# Mutating a minibinder against a CopG-family ribbon-helix-helix protein

The target is a CopG-family ribbon-helix-helix protein from Alphaproteobacteria, possibly just one domain of it.

Target sequence: MRHRHALYLSEAMTQRLQLVAEAHRLSKSEILERALRRYLTAENNDTSRDLINIQQEANARSLRRLERDLAIAVELTATFVRYFVMITPPLPEDTHEAARALGKLRFEQVMESVANRLKTDRGLVARVMAMVDQGHPHEPHADSRQPGEAYAPSTTDAV

Starting minibinder: MLTPKERQKEWVAQGLEAYAAITEVLKALVRRKGKQLLARSNSEEERREIRRKVRRMKRRPDRALREFIRFAEKRFS

In silico complex, binder last:
């Protein structure tokens, strides 16, 4: 049993509704009922809240991975620089300017090498990621979103 | 004519320049990821949290650089 309703639509929406009705060979009432059904289903608060929560959790995981990777990069850089200054002898007296120019050239060559490795999947990062894929992933259940393990970095004894 | 100690200080200062450049690259990468996540966020509360964590993460490279400066001053002064 259908019930009659009187509605007001903008001229633009009325024109679009007419075009869609003709293109799909459907009544305007059937198109509106399908659109309303879709809208009311999407307004299901539980479904909409679940999708929002899933996206927020994905963003939070991405931030945690970034923070871990940043910490690794920072510690490796700090360790290397300390090691480098400890083992590198002072330059000879009359070679400072030549050594600086050569150092700049070599640094540019290193940057170029890094850029080339990043383009080709044969770089250091690609090799490290291949080794990780052969072992266990850092995040448990990477192919399932089971919540039980993602929050495990608890501080026991925080009290 | 520089003494051996003065030459070593200049060498360490050049290493510091490179380290500072690396530090700025790391912070720029964190800023870029933060922008991407802000564009995907669904609420102002989530955006505030993302901004807070990005700010916190940028402090880590700066702290490591300050610790290197203290290390270098202690060892090469």
């Amino acid at each position: 049993m259908r019930h009659r309703h009187a509605l007001y639509l903008s001229e633009a929406m009325t024109q679009r509704l007419q075009l869609v009705a003709e293109a799909h060979r459907l009544s305007k009432s059937e198109i509106l009922e399908r659109a309303l059904r879709r809208y009311l289903t999407a307004e299901n608060n539980d479904t909409s809240r679940d999708l929002i929560n899933i996206q927020q959790e994905a963003n939070a995981r991405s931030l945690r991975r970034l923070e871990r990777d940043l910490a690794i990069a920072v510690e490796l850089t700090a360790t290397f620089v300390r090691y480098f200054v400890m083992i590198t002898p002072p330059l000879p007296e009359d070679t400072h300017e030549a050594a600086r120019a050569l150092g700049k050239l070599r640094f540019e060559q290193v940057m170029e090498s890094v850029a080339n490795r990043l383009k080709t999947d044969r770089g250091l990062v690609a090799r490290v990621m291949a080794m990780v894929d052969q072992g266990h992933p850092h995040e448990p259940h990477a192919d399932s979103r089971q919540p039980g393990e993602a929050y495990a970095p608890s501080t026991t004894d925080a009290v | 004519m520089l003494t051996p100690k003065e030459r070593q200080k200049e060498w360490v200062a050049q290493g510091l320049e490179a380290y500072a450049a690396i530090t700025e690259v790391l912070k720029a990468l964190v800023r870029r990821k933060g922008k991407q996540l802000l564009a995907r966020s669904n609420s102002e509360e989530e955006r505030r949290e993302i901004r807070r964590k990005v700010r916190r993460m940028k402090r880590r490279p700066d702290r490591a650089l300050r610790e290197f400066i203290r290390f270098a001053e202690k060892r090469f002064s």

All structures and binding outcomes here are computer predictions, not measurements.

## 1. Binder positions 1 and 37

Should M to V at position 1, together with L to E at position 37, go into the affinity-maturation round?

Result: No; the pair is predicted to undermine binding, so the starting design remains the current lead. V1 only grazes target E93, which M1 packs against. E37 keeps target N59 and L63 but loses S62. A charge beside nonpolar L63 may be costly, though neither mutation is tested alone.

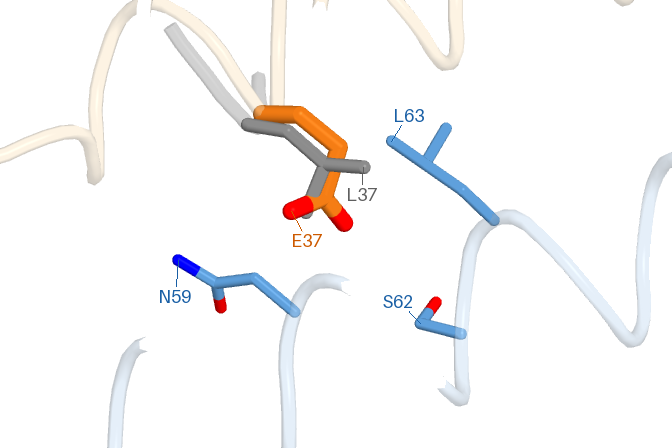
L to E at position 37, with the old side chain gray, the new one orange, and target N59, S62 and L63 blue. Here and below, any dashes link polar atoms that lie close in one sampled model; the text goes by what most predictions agree on, which may be fewer bonds.

## 2. Binder position 66

Claim: the mutant with R to E at position 66 and the current lead are predicted to bind about equally. True or false?

Result: True, so the lead stays. Neither side chain on this second-helix site steadily touches the target, which probably explains why reversing the charge is tolerated.

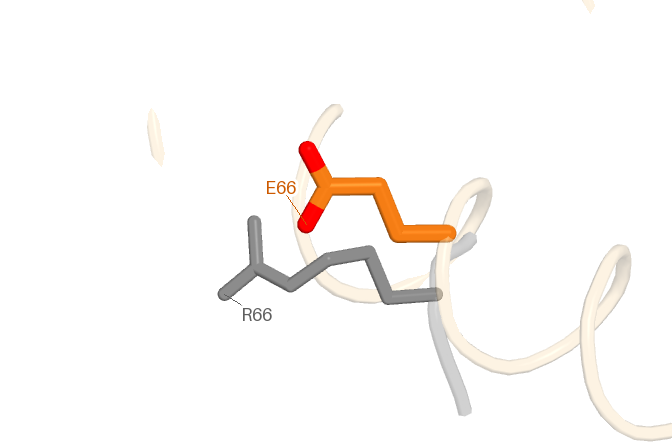
R to E at position 66, with no target residue close enough to draw.

## 3. Binder position 76

Judge F to Y at position 76: does predicted binding drop?

Result: No, it holds steady, and the lead is unchanged. Both rings pack against target V85 from the end of the second helix, so the extra hydroxyl appears to add little.

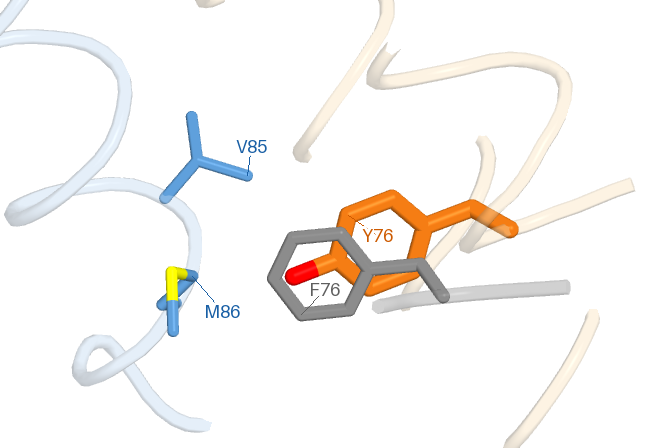
F to Y at position 76, beside target V85 and M86.

## 4. Binder position 43

Should S to T at position 43 be taken into affinity maturation?

Result: Optional; modelled binding seems unaffected, and S43 stays. From the loop between the helices, either small polar side chain merely brushes target Q56.

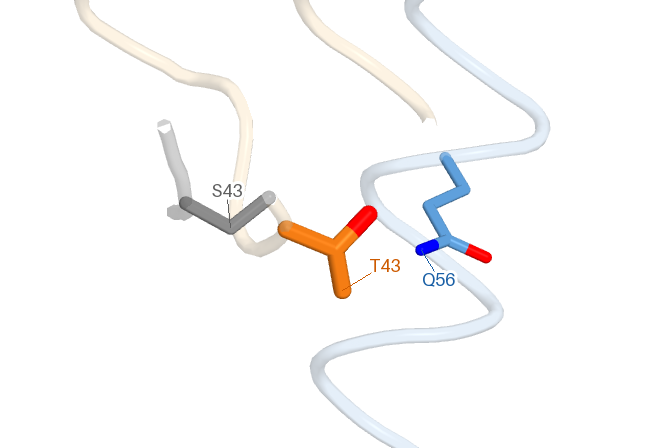
S to T at position 43, near target Q56.

## 5. Binder position 40

Claim: R to A at position 40 leaves predicted binding about equal to the current lead's. True or false?

Result: True, and the lead stands. R40, late in the first helix, hydrogen-bonds to target N59, while A40 makes no lasting contact. That bond seems dispensable, perhaps because binder E46 also bonds to N59.

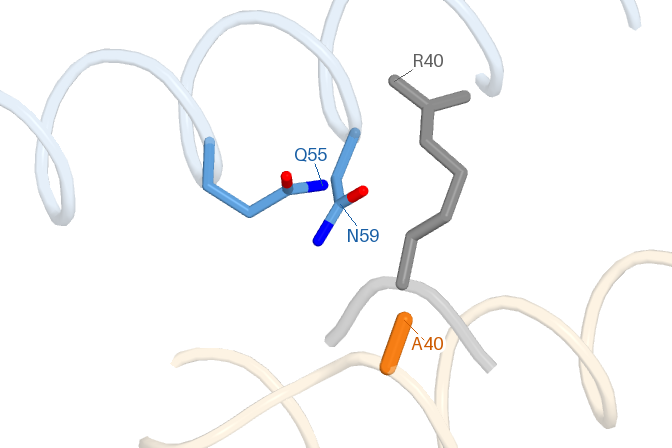
R to A at position 40, near target Q55 and N59.

## 6. Binder positions 41 and 46

Judge S to L at position 41 combined with E to Q at position 46: does predicted binding drop?

Result: Yes, sharply, and the mutant is discarded. In the current lead, loop residue S41 grazes target N59, while second-helix E46 hydrogen-bonds to N59 and packs against target Q56. The mutant cannot be placed reliably on the target. Either the bulkier leucine or the lost negative charge could be responsible.

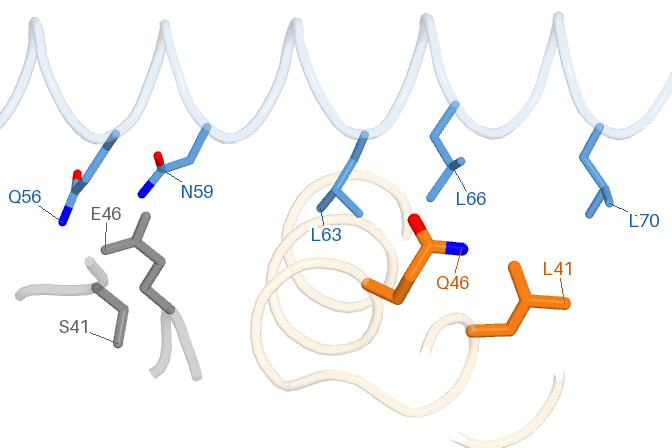
S to L at position 41 and E to Q at position 46, overlaid on the lead's pose near target Q56, N59 and L63.

## 7. Binder position 7

Should R to K at position 7 go into the affinity-maturation round?

Result: Optional; predicted binding is essentially unchanged, and R7 stays. Early in the first helix, R7 hydrogen-bonds to the backbone of target L91 and packs against target E93. K7 loses the backbone bond but forms a salt bridge with E93, plausibly an even trade.

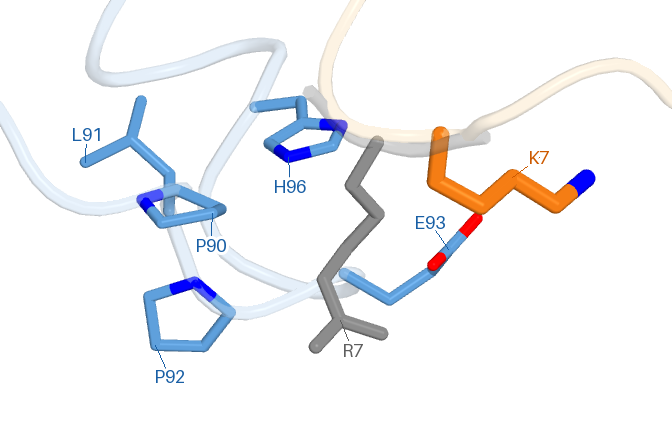
R to K at position 7, beside target L91, E93 and H96.

## 8. Binder position 67

Claim: the mutant with E to R at position 67 and the current lead are expected to bind about equally. True or false?

Result: True, so the mutation is left out. Binder E67 hardly reaches target R82, whereas R67 forms a salt bridge with target E75. Binder F68 meanwhile loses contact with R82. That loss may offset the gain, or an exposed charge pair may simply be worth little.

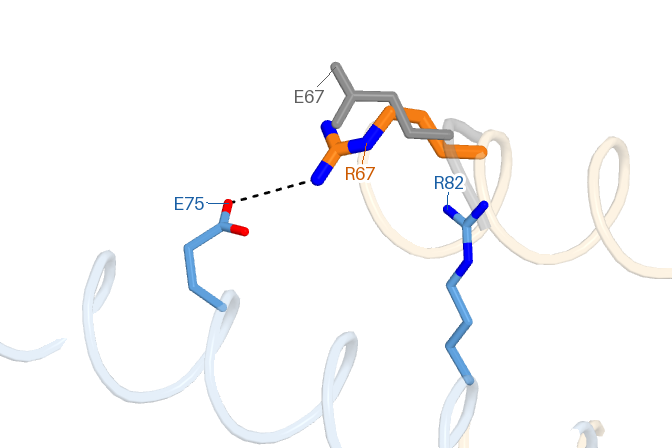
E to R at position 67, with target E75 and R82.

## 9. Binder position 18

Judge A to N at position 18: does predicted binding drop?

Result: No, it climbs, and this mutant becomes the current lead. In the first helix, A18 has no steady target contact, but the longer N18 packs against target F107. Binder Q8 also gains a hydrogen bond to the backbone of target T88 and touches P90, while binder W11 reaches target A99. The extra reach may help seat this whole stretch of helix.

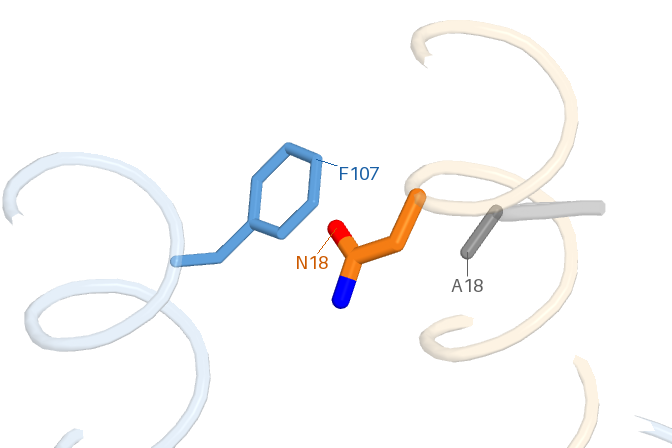
A to N at position 18, beside target F107.

## 10. Binder position 21

Should A to K at position 21 go into the affinity-maturation round?

Result: Yes; it is predicted to boost binding and joins N18 in the current lead. One helical turn beyond N18, A21 touches only target F107. K21 keeps that contact, adds target M129 and V132, and forms a salt bridge with target D133. Lysine seems well matched here: its hydrocarbon stem covers nonpolar side chains while its charged tip reaches an acid.

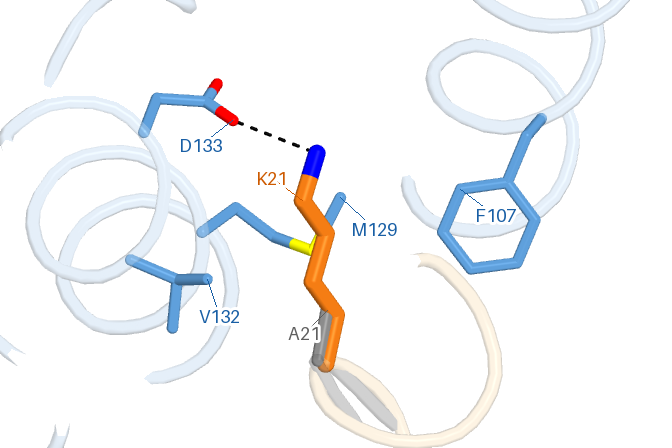
A to K at position 21, with the earlier binder overlaid on the mutant's pose beside target F107, M129, V132 and D133.

## 11. Binder position 35

Claim: K to R at position 35 leaves modelled binding about equal to the current lead's. True or false?

Result: True, and K35 stays. The swap preserves positive charge at a first-helix site where neither residue holds a contact with the target.

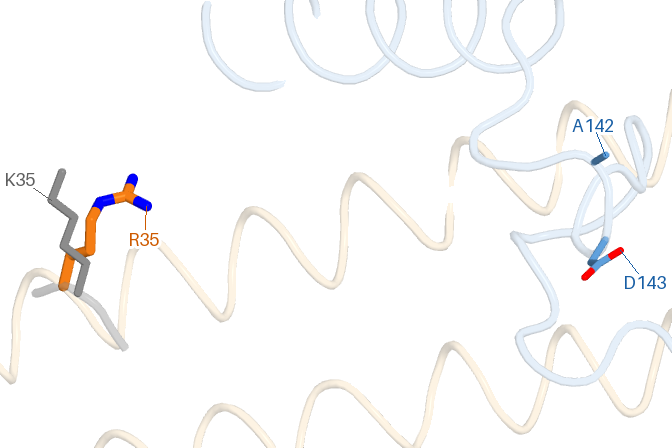
K to R at position 35, with target A142 and D143.

## 12. Binder positions 65 and 68

Judge L to K at position 65 together with F to V at position 68: does predicted binding drop?

Result: No, it rises, and both mutations enter the current lead. Position 65 has no steady target contact either way. F68 packs against target V81 and V85, whereas V68 packs against A78, V81 and R82. Binder W11 gains a hydrogen bond to target T88, and binder R32 gains one to the backbone of target T120. The smaller valine may let the second helix settle differently, and lysine may suit a site away from the target, but their contributions cannot be separated.

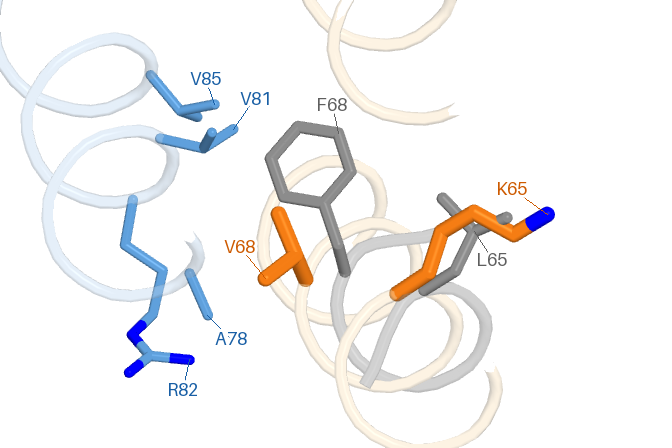
L to K at position 65 and F to V at position 68, with target A78, V81, R82 and V85.

## 13. Binder position 14

Should Q to W at position 14 be taken into affinity maturation?

Result: No; it is predicted to undermine binding severely, so Q14 stays. From the first helix, Q14 packs against target R100 and hydrogen-bonds to both its side chain and its backbone. W14 touches target R100, G103 and K104 but makes neither bond. The binder shifts, and its W11 loses the hydrogen bond to target T88. Added bulk appears a poor substitute for well-placed polar contacts.

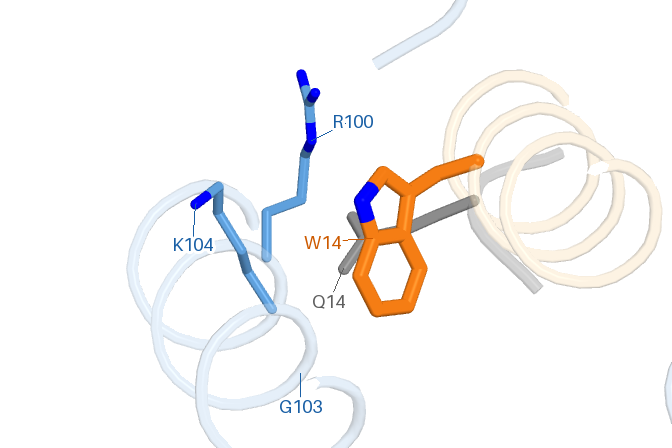
Q to W at position 14, beside target R100, G103 and K104.

## 14. Binder position 58

Claim: the mutant with K to V at position 58 and the current lead are predicted to bind about equally. True or false?

Result: True, and the lead is retained. Neither residue engages the target steadily from this second-helix site, so the lost charge probably matters little.

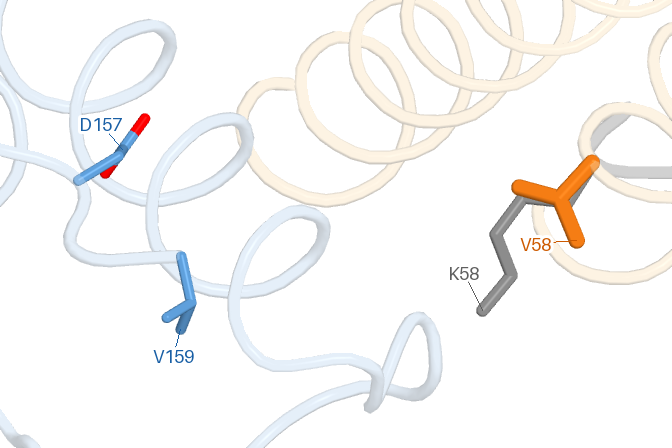
K to V at position 58, with target D157 and V159.

## 15. Binder position 72

Judge A to D at position 72: does predicted binding drop?

Result: No, it holds steady, and A72 stays. Both residues pack against target V85. Binder W11 loses its hydrogen bond to target T88, and binder R75 loses one to the backbone of target M86. The contacts do not explain why this costs so little.

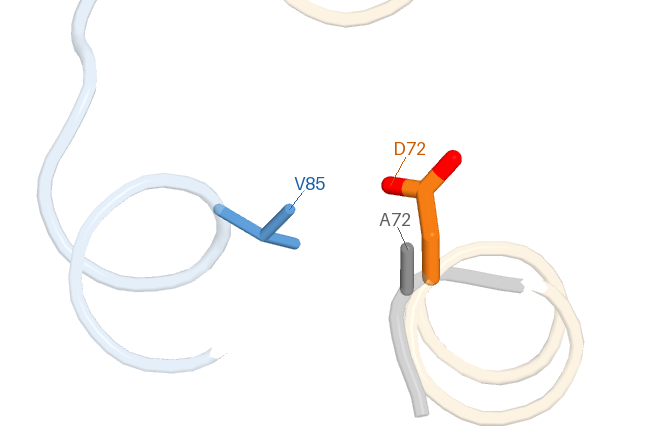
A to D at position 72, beside target V85.

## 16. Binder position 60

Should R to K at position 60 go into the affinity-maturation round?

Result: Optional; computed binding seems unaffected, and R60 stays. R60, in the second helix, packs against target A71 and V74 and pairs with target E75. K60 gives these up for a salt bridge with target E67. With two acids in reach, positive charge may matter more than side-chain shape.

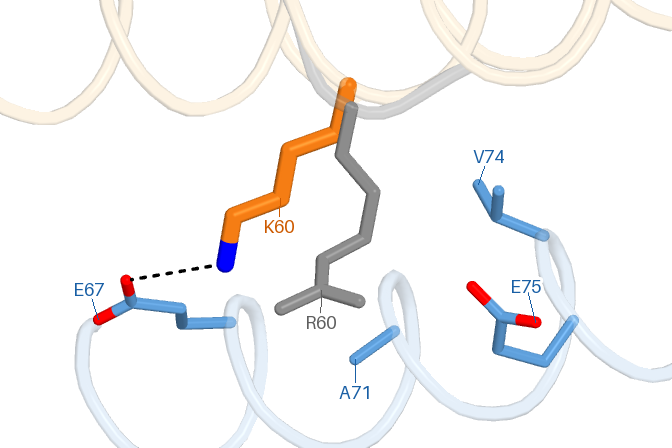
R to K at position 60, with target E67, A71, V74 and E75.

## 17. Binder position 46

Claim: E to Y at position 46 leaves predicted binding about equal to the current lead's. True or false?

Result: False; the mutant is predicted to bind far worse and is set aside. E46 packs against target Q56 and hydrogen-bonds to N59, but Y46 yields no trustworthy bound arrangement. This mutation acts alone, so position 46 itself is sensitive. Both it and mutant 6 remove the carboxylate, suggesting that this group helps anchor the binder.

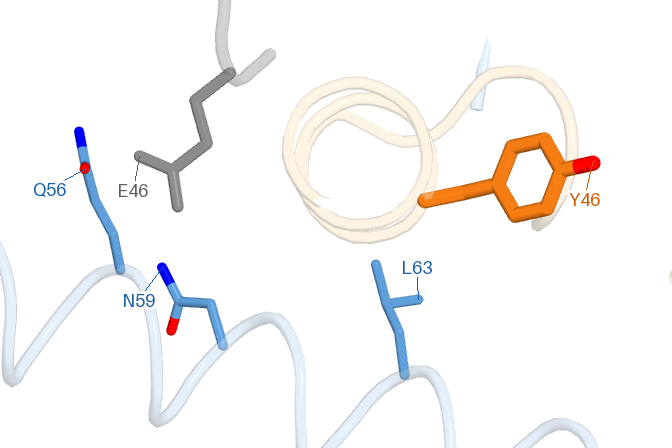
E to Y at position 46, overlaid on the lead's pose near target Q56, N59 and L63.

## 18. Binder positions 12 and 14

Judge V to I at position 12 together with Q to M at position 14: does predicted binding drop?

Result: Yes, it drops, and neither mutation is kept. V12 only skims target F84, V85 and T88, while I12 packs against the last two. M14 touches target R100 and G103 but, like W14, lacks glutamine's hydrogen bonds to R100. Their loss is the likelier cause, although the pairing leaves that unproven.

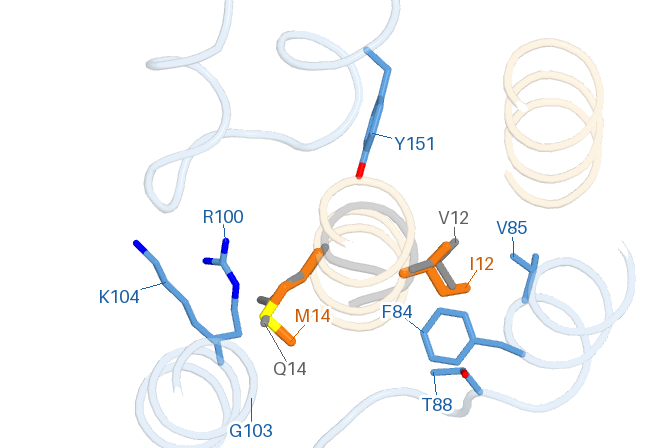
V to I at position 12 and Q to M at position 14, with target V85, T88, R100 and G103.

## 19. Binder position 29

Should L to F at position 29 go into the affinity-maturation round?

Result: Optional; predicted binding is about the same, and L29 stays. Both first-helix side chains pack against target D121 and L124, so the larger ring finds no new partner.

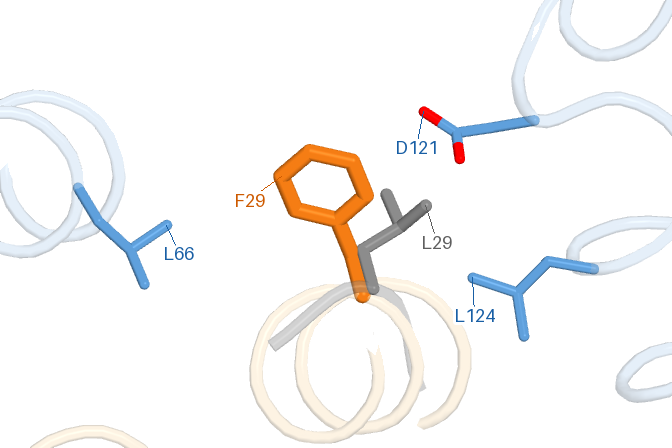
L to F at position 29, with target L66, D121 and L124.

## What the predictions favor

The best design is mutant 12, which carries N18, K21, K65 and V68. It is predicted to bind far better than the starting design, with a confidently modelled interface.

Final sequence: MLTPKERQKEWVAQGLENYAKITEVLKALVRRKGKQLLARSNSEEERREIRRKVRRMKRRPDRAKREVIRFAEKRFS

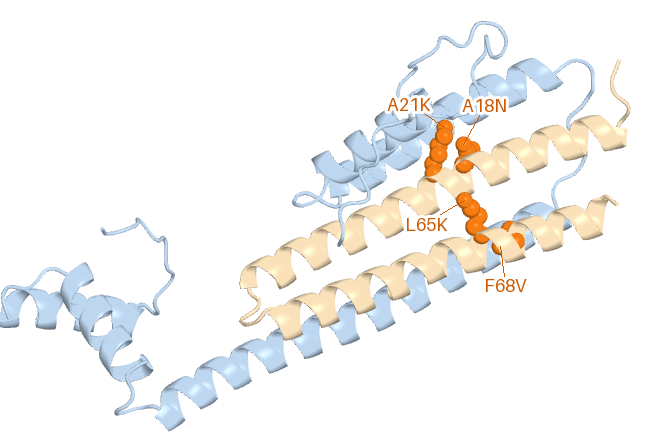
The final complex, with the target pale blue, the binder pale orange and the side chains that differ from the start as orange spheres.

On the binder's first helix, the predictions favor a hydrogen-bonding glutamine at 14 for target R100, and more reach than alanine at 18 for target F107. Position 21 suits a long, positively charged side chain that spans target F107, M129 and V132 to meet D133. Binder W11 and Y19 pack against the target around F84 to L91 and T77 to V81, respectively, though neither is mutated here.

On the second helix, the predictions favor glutamate at 46, facing target Q56 and N59. Either R or K serves at 60, near target E67 and E75. A compact valine at 68, against target A78, V81 and R82, is favored in combination with K65.

Avoid replacing Q14 with large nonpolar residues or giving up E46, and be cautious about an acid at 37, beside target L63. Single changes at positions without steady target contact, such as 35, 58 and 66, leave predicted binding about where it is.